Target, an S-adenosyl-L-methionine-dependent methyltransferase from Bacteria: MDEISMNLSAVADTGVLVAAIRAHESSRETPLFVDPFARRLAGDVGMRMLADMIAEVGEQPTLQIVVRTRFFDEALLRVAPAATQVVLVAAGLDARSYRLPWSSGTTVYELDQPAVIAAKDQHLAAERPRARRVAVGVDLTVDWASALTSAGHDAATPTIWLVEGLLQYLDEPTVRALFSGIDSLSAPGSVLLYDVVGKTLLESAPLAGVRQTMAERGSPWLFGTDEPGELAEVNGWDAVVTDVAEPGHAWGRWPAPAAPRDAEGVPRGYFVEAVKPVAPSPGNESVKSAIAGSCTPNARDREE
Binder, a 73-residue minibinder, as it stands at the outset: MSEEYKEKLKELSKEIRRKIKRLKNRFEREEEEDDGGDSEKKRKKRERFFVIFPLFIFLYLMWKLYQIWVEFN

Structure prediction before any mutation:
């Protein structure tokens, strides 16, 4: 089994911790979101593990997951009326199919390893999804696009994609192939939501020992970038990049406001919303150039 | 980067090593107290701990390194 396949197994194992964090947030007096399925998905073992980790390290480790969950909840609800197809890539123990108020006629495809899907199905067997849920058992290192199409996905109509908590576990060629595959299955007007670790953060000195430990156990963290929008923009999408600190600070969960975009050496995490343009004609680069030339704040991050 | 910033990062690295050690010791104590499981189930639980724990430390560092950067910049 190669490094990428080992890493995807590790991602699946981390889903219990991530579900426990959502359950912990949901039990707060003033939570940023409520996930009524998370406690069951985490189980007693996940909740005990989280409690032990909080006792030794504190609650700060939970905050990125909390900010990310709410950020993408808000983004999904804002963009969901524009499409009838949603794809959750490496969905893990995500419960959005069951908890978000999807528009009528929405299909939510969940891509993950068959074992992860089976475990989620068992935990939530008594529950009814709030959309048509289609779970697609795949290995994301193999031809997942064919499996998605066979499951009913229609590349001719707009799709909303979520890639959450995944990219740091993939090498750069695999990341690029994933984004190419998403692009090939995306009609104009499609939306791609993802988070990605900054390269500065990933390569920081205090993280070096943790990364070495992960690598020695066959689950290295391989990918980070300080040009997070480029992942989508290289395929012609218009990306808007948000530093985790921005919503995190606004919601009282991050230690400071976002540093200026052009500040160097900032150990950032990023959220990205990218839109595939509705006018993919000869001269698409000309249209983007004209828009970029008229854009006041940043010529690189175009939506529309 | 200032020498003060670099020294703060060295201090954080030492703090992380101590937190890892304490958390590992807590996990091992709980394994001794949870004496009713079979050996294969305990082995898989231990393997999951050593995958999940580094993620938790990474999430801590995302928050903490941002705080430190802002403090010195």
């Amino acid at each position: 089994m190669d490094e990428i396949s080992m890493n995807l197994s590790a991602v699946a194992d981390t889903g219990v911790l991530v579900a426990a964090i959502r359950a912990h947030e949901s039990s707060r007096e003033t939570p940023l979101f409520v996930d009524p399925f998370a406690r069951r998905l985490a189980g007693d073992v996940g909740m005990r593990m989280l409690a032990d980790m909080i006792a030794e390290v504190g609650e700060q480790p939970t905050l990125q997951i909390v900010v990310r969950t709410r950020f993408f909840d808000e983004a999904l609800l804002r963009v969901a009326p524009a499409a009838t197809q949603v794809v959750l890539v490496a969905a893990g123990l995500d419960a959005r199919s069951y908890r978000l108020p999807w528009s009528s006629g929405t299909t939510v495809y969940e891509l993950d390893q068959p074992a992860v899907i089976a475990a989620k199905d068992q935990h939530l067997a008594a529950e009814r999804p709030r959309a048509r849920r289609v779970a697609v058992g795949v290995d994301l290192t193999v031809d997942w696009a064919s499996a998605l199409t066979s499951a009913g996905h229609d590349a001719a109509t707009p799709t909303i994609w979520l890639v959450e908590g995944l990219l740091q576990y993939l090498d750069e060629p695999t990341v690029r192939a994933l984004f190419s595959g998403i692009d090939s299955l995306s009609a104009p007007g499609s939306v791609l939501l993802y988070d990605v670790v900054g390269k500065t953060l990933l390569e920081s000195a205090p993280l070096a020992g943790v990364r070495q430990t992960m690598a020695e156990r066959g689950s290295p963290w391989l990918f980070g970038t300080d040009e997070p929008g480029e992942l989508a923009e290289v395929n012609g999408w218009d990306a808007v990049v948000t530093d985790v600190a921005e919503p995190g600070h606004a919601w009282g969960r991050w230690p400071a406001p976002a540093a200026p975009r052009d500040a160097e050496g900032v150990p950032r995490g990023y959220f990205v919303e990218a839109v595939k343009p509705v006018a993919p004609s000869p001269g698409n680069e000309s249209v983007k150039s004209a828009i970029a030339g008229s854009c006041t704040p940043n010529a690189r991050d175009r939506e529309e | 980067m200032s020498e003060e910033y670099k020294e703060k990062l060295k201090e954080l690295s030492k703090e992380i090593r101590r937190k890892i050690k304490r958390l590992k010791n807590r996990f091992e104590r709980e394994e001794e107290e949870d004496d009713g499981g079979d050996s294969e189930k305990k082995r898989k639980k231990r393997e999951r701990f050593f995958v999940i724990f580094p993620l938790f430390i990474f999430l801590y560092l995302m928050w903490k390194l941002y705080q430190i950067w802002v403090e010195f910049n």

The binder lies across the target with two helices. Helix 2 supplies most of the interface. Its I52, L55 and F56 sit among the target's L17, M49, M53, V57 and P61; its F58 and L61 reach the target's V197, P206, L207 and W221; and its W63, Y66 and W69 meet a loop region around the target's W254, A259, V266 and P267, with the target's D243 close by. Helix 1 runs along an acidic edge, where the binder's R22 and R26 face the target's D52 and E56.

The structures are computed models, and every verdict below comes from predicted interface quality, not from a measured affinity. Each step is compared with the parent sequence, meaning the best design so far.

Q: I only have budget for variants that improve binding. Does F49L/F56M qualify?
A: It doesn't; predicted binding goes down. The binder's F56 packs on the target's L17, L50, M53, I54, V57 and P61. M56 keeps L17 and M53 and adds M49, but loses the rest. F49 only grazes the target's M53, and L49 has no lasting contact. A likely reason is that a flexible, ringless side chain fills this greasy pocket less well, though the two mutations are not separated. The parent sequence stays.

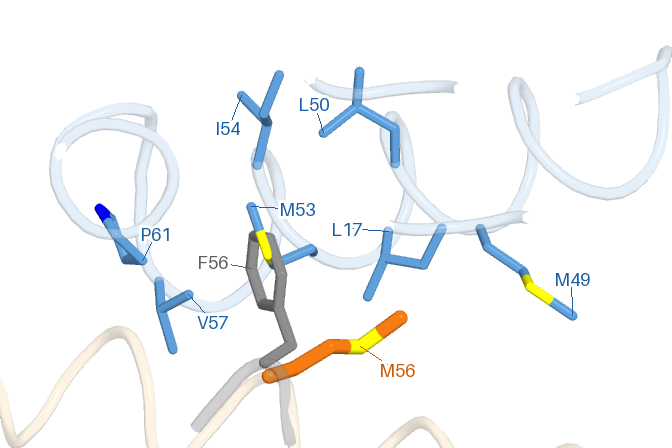
Close-up of F56M, with the old side chain in gray, the new one in orange and the target's L17, M49, L50, M53, I54, V57 and P61 in blue. Only one of the repeated predictions is pictured each time, with dashes for its possible hydrogen bonds; some don't hold up in repeat predictions, and the text doesn't count them.

Q: If F50Y/L61F were made, would binding to the target suffer?
A: Yes, and the predicted loss is large. Yet both new side chains keep their partners: Y50 still packs on the target's R217, and F61 on its P206 and L207. The losses are nearby, where the binder's L12 and L65 come away from P206 and Y66 stops packing on D243. Perhaps the larger ring at 61 crowds its neighbors, but the contacts don't settle which mutation is to blame. The parent sequence is unchanged.

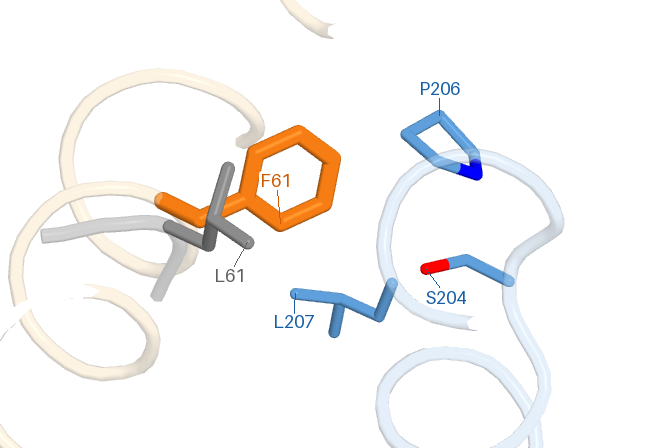
Close-up of L61F beside the target's S204, P206 and L207.

Q: Is K19A/R26T a gain-of-affinity pair?
A: No, predicted affinity is about unchanged. The binder's K19 packs on the target's V57, and A19 only brushes it. R26 makes salt bridges with the target's D52 and E56, and T26 makes neither. Losing so much charge pairing at no clear cost suggests that this edge is not decisive, perhaps because the binder's R22 still faces E56. Neither mutation is kept.

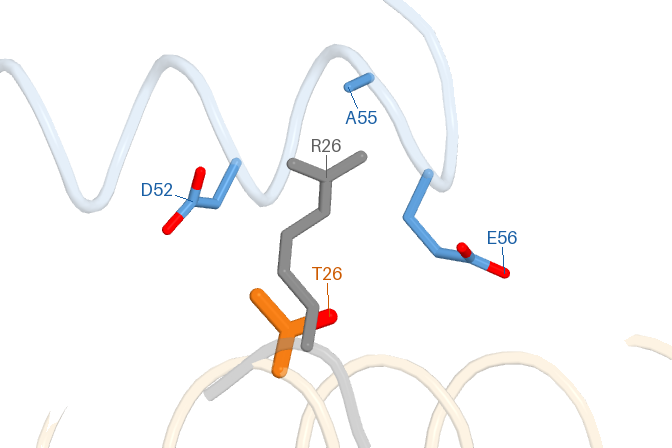
Close-up of R26T beside the target's D52, A55 and E56.

Q: The budget still covers improvements only. Does I20T/Y66Q qualify?
A: It qualifies; predicted binding goes up. Y66 hydrogen-bonds to the target's D243 and to the backbone of A259, while packing on D243, A245, W254 and V266. Q66 keeps both hydrogen bonds and packs on A259 and V266, giving up the other packing. The inference is that a smaller polar side chain suits this mixed spot. Residue 20 has no lasting target contact before or after, so its share is unclear. Both mutations enter the parent sequence.

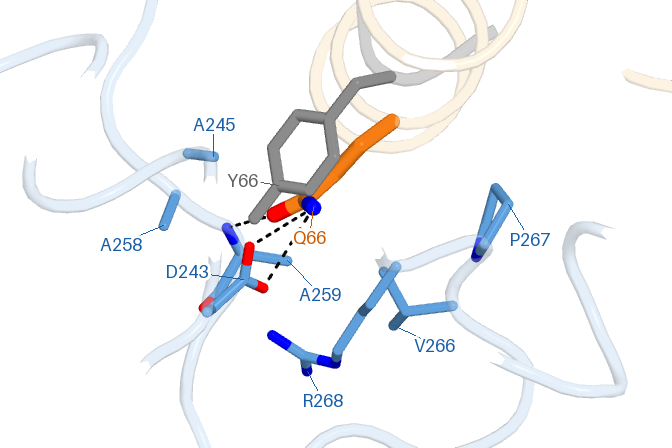
Close-up of Y66Q among the target's D243, A245, A258, A259, V266, P267 and R268.

Q: Would binding suffer if F50L/L55M were made?
A: Yes, the model expects it to suffer. L50 still packs on the target's R217, as F50 does. M55 even adds the target's L17 and V18 to the T14 contact that L55 has. Elsewhere, the binder's L23 and I57 lose V57, and F49 loses M53. More contact at 55 does not rescue the design, and the contacts don't show which mutation does the harm. The parent sequence stays.

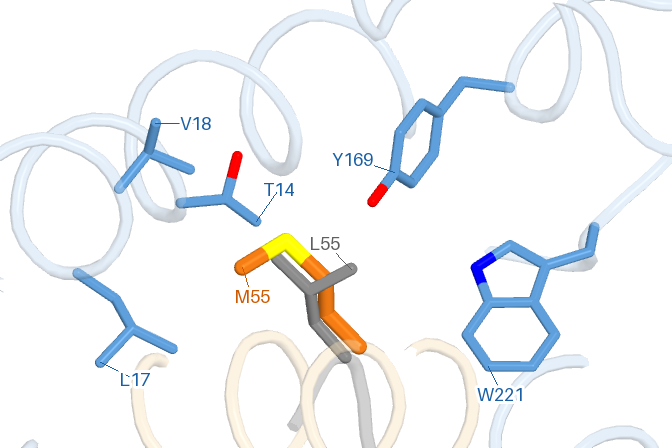
Close-up of L55M beside the target's T14, L17, V18, Y169 and W221.

Q: Does K19M/Q66V bring a gain in affinity?
A: No, it sharply reduces predicted affinity. M19 packs on the target's V57 just as K19 does. V66, however, loses both hydrogen bonds, to D243 and to the backbone of A259, and packs on W254 instead. A likely reason is that valine cannot hydrogen-bond through its side chain, leaving the charged D243 without its partner. The pair is dropped.

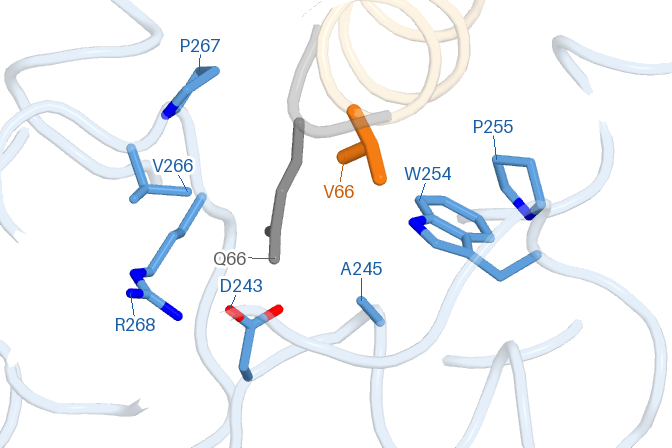
Close-up of Q66V among the target's D243, A245, W254, P255, V266, P267 and R268.

Q: With money only for better binders, would you order I16W/R26K?
A: No; predicted binding goes down. W16 reaches the target's V57, where I16 merely brushes P206 and V210. K26 keeps the salt bridge with E56 but loses the one with D52. Since R26T gave up both bridges at no clear cost in an earlier pair, the bulky W16 is the likelier culprit: the binder's K19 and L23 both lose V57 when it arrives. That remains an inference, and the parent sequence stands.

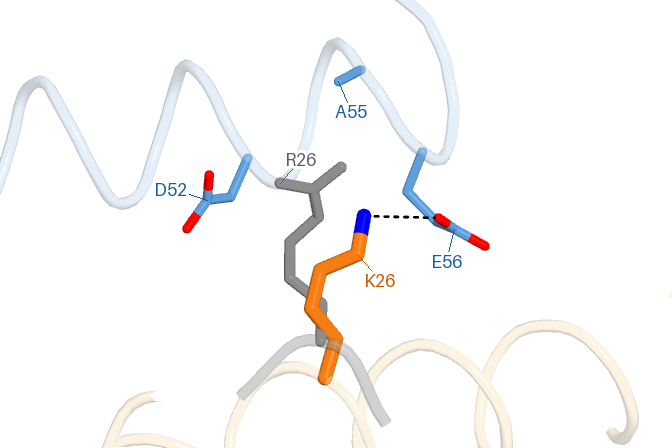
Close-up of R26K beside the target's D52, A55 and E56.

Q: If S13N/F53Q were made, would binding suffer?
A: No, it is predicted to hold about steady. N13 packs on the target's P206, which S13 only grazes. F53 packs on T213, while Q53 just skims M53. Swapping an aromatic ring for a polar side chain with so little effect suggests that position 53 lies at the margin of the interface. Neither mutation is carried forward.

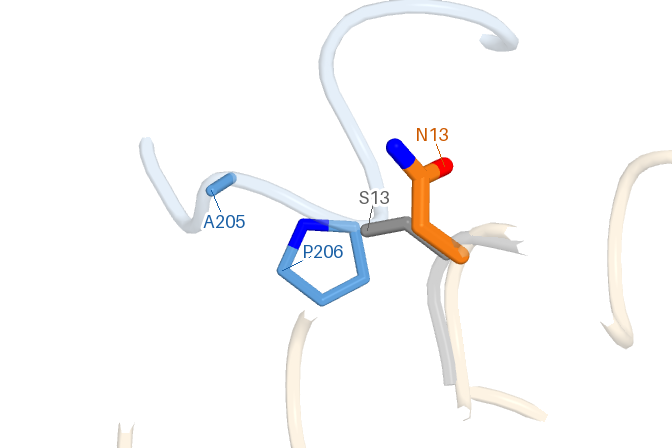
Close-up of S13N beside the target's A205 and P206.

Q: Is F56M/W69Q a gain-of-affinity change?
A: No, predicted affinity drops heavily. M56 again keeps L17 and M53, adds M49 and loses the target's L50, I54, V57 and P61, this time with T62 as well. W69 packs on the target's A259, A263, V266 and P267, and Q69 holds only V266. Both changes replace a broad aromatic surface with a slimmer side chain, a plausible cause, though their shares can't be divided. The parent sequence stays.

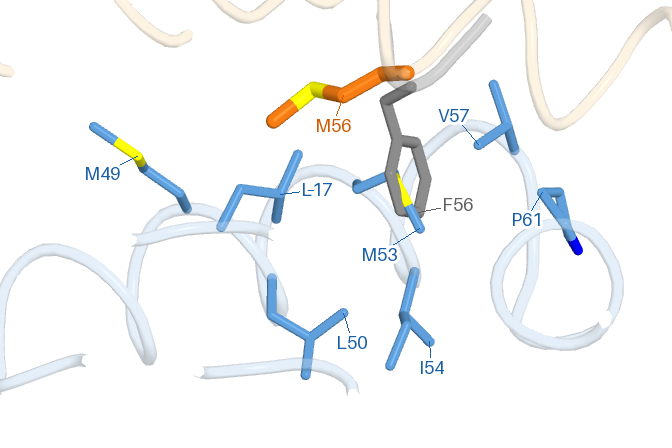
Close-up of F56M among the target's L17, M49, L50, M53, I54, V57 and P61.

Q: Only improvements get funded. Does R48M/W63F make the cut?
A: It does; predicted binding goes up. The binder's R48 only brushes the target's D13, V45 and M49, whereas M48 packs on D13, V16 and M49. F63 keeps all of W63's packing, on the target's Q60, L63, W254 and P255, and gives up a hydrogen bond to the backbone of R253. An uncharged, nonpolar side chain probably suits V16 and M49 better, but the pair is tested only together. Both mutations join the parent sequence.

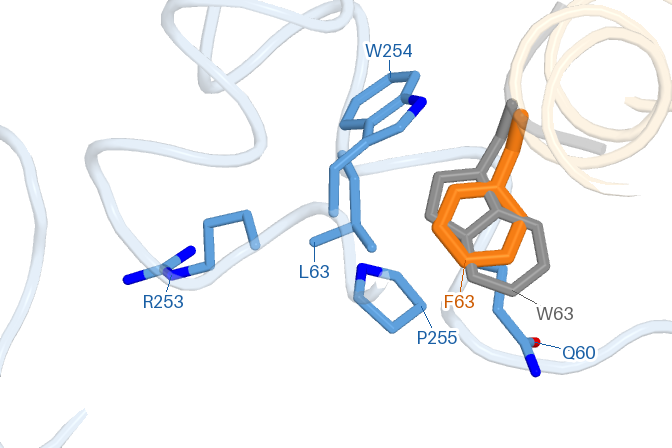
Close-up of W63F among the target's Q60, L63, R253, W254 and P255.

Q: Would K45E/F58L make binding suffer?
A: Yes, predicted binding suffers. E45 moves from the target's M49 to its V45. L58 keeps V197 and W221 but trades L207 for L201. The binder's L23 also loses M53 and V57. Leucine's lack of a ring may leave the space around W221 less well filled, although K45E could share the blame. The parent sequence is kept.

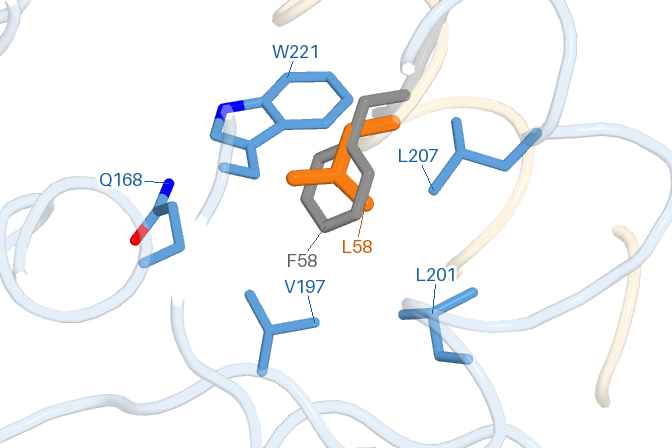
Close-up of F58L among the target's Q168, V197, L201, L207 and W221.

Q: Is V51I/P54L a gain-of-affinity pair?
A: No, it reduces predicted affinity. I51 leaves the target's A10 and D13 for M214 and R217. L54 keeps M214 and adds V210 and T213, but loses W221. Both side chains are larger and find new partners, so the likely problem is fit rather than lack of contact. The parent sequence remains.

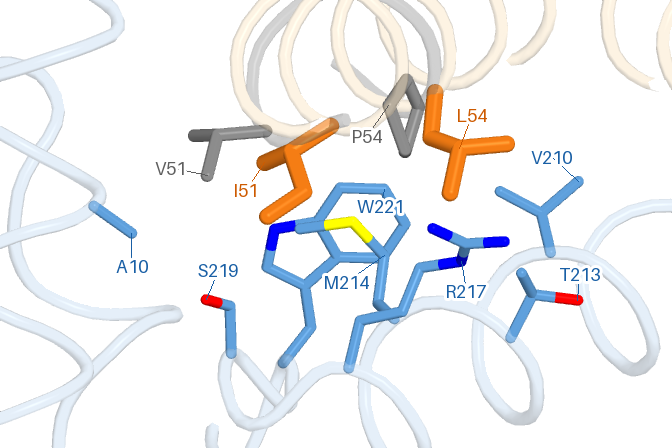
Close-up of V51I and P54L among the target's A10, V210, T213, M214, R217, S219 and W221.

Q: Does K44R/F53K earn a place in an improvements-only budget?
A: It doesn't; predicted binding is about flat. K44 has no lasting contact, and R44 forms a salt bridge with the target's D13. K53, like F53, barely meets M53, and the faint touch on T213 goes. One added charge pair appears to bring little here. Neither mutation is adopted.

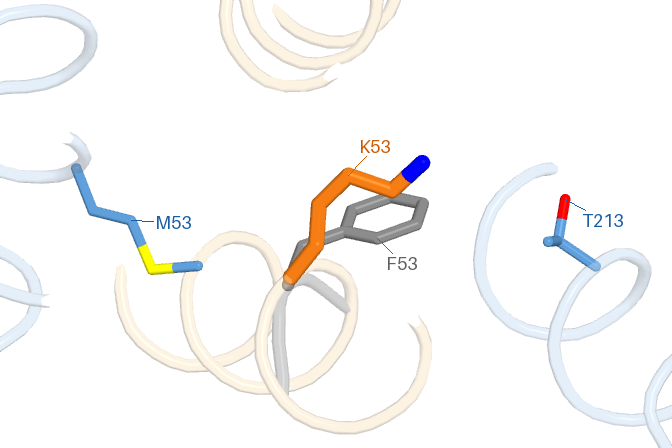
Close-up of F53K beside the target's M53 and T213.

Q: If R29K/I52L were made, would binding suffer?
A: No, it should hold about steady. Residue 29 has no lasting target contact either way. I52 packs on the target's D13, L17 and M53; L52 keeps L17 and takes up T14. The two side chains are alike in size and greasiness, which probably explains the tie. The parent sequence is not replaced.

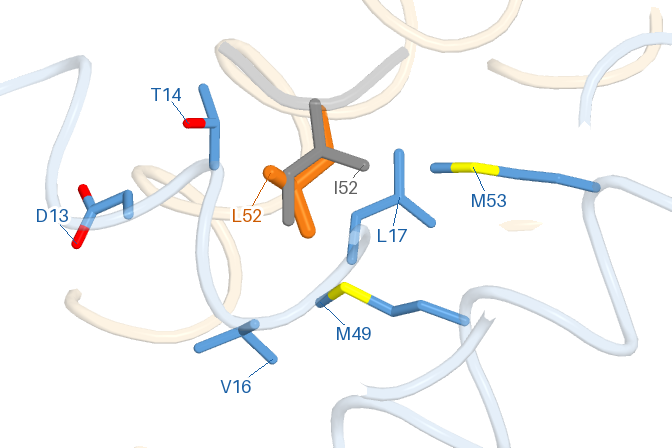
Close-up of I52L among the target's D13, T14, V16, L17, M49 and M53.

The best design overall is therefore the starting binder with I20T, Y66Q, R48M and W63F: MSEEYKEKLKELSKEIRRKTKRLKNRFEREEEEDDGGDSEKKRKKREMFFVIFPLFIFLYLMFKLQQIWVEFN

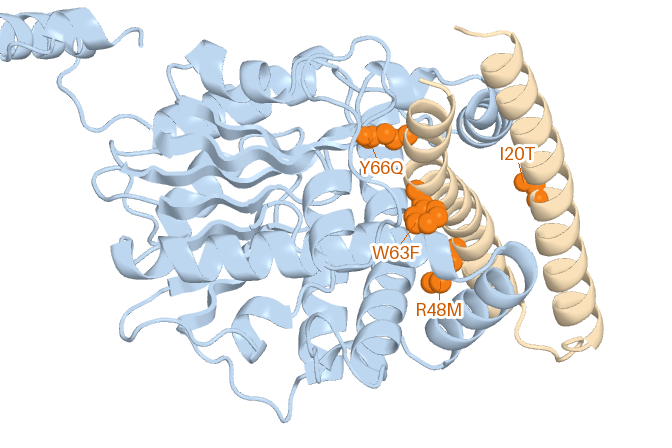
The whole final complex, with the target in pale blue, the binder in pale orange and the side chains that differ from the start as orange spheres.

What does this target want from a binder? The predictions favor a mostly nonpolar helix 2 with a polar side chain at one chosen point. Position 56 wants phenylalanine for the pocket around the target's L17, M53, V57 and P61, since methionine there sits in two losing pairs. Position 66 wants a side chain that can hydrogen-bond to D243 and the backbone of A259: glutamine is favored, tyrosine also makes both bonds, and valine is best avoided. Large aromatics look right at 69 and 58, and phenylalanine serves well at 63, with methionine at 48, though each of these was tested only within a pair.

Position 52 accepts isoleucine or leucine. More tentatively, keep leucine at 55 and 61, valine at 51 and proline at 54, and avoid tryptophan at 16. Position 53 tolerates polar or charged replacements. On helix 1, charge facing D52 and E56 is reasonable, but the predictions don't show that R26 is essential. Above all, added contacts alone are a poor guide: several losing designs gain some.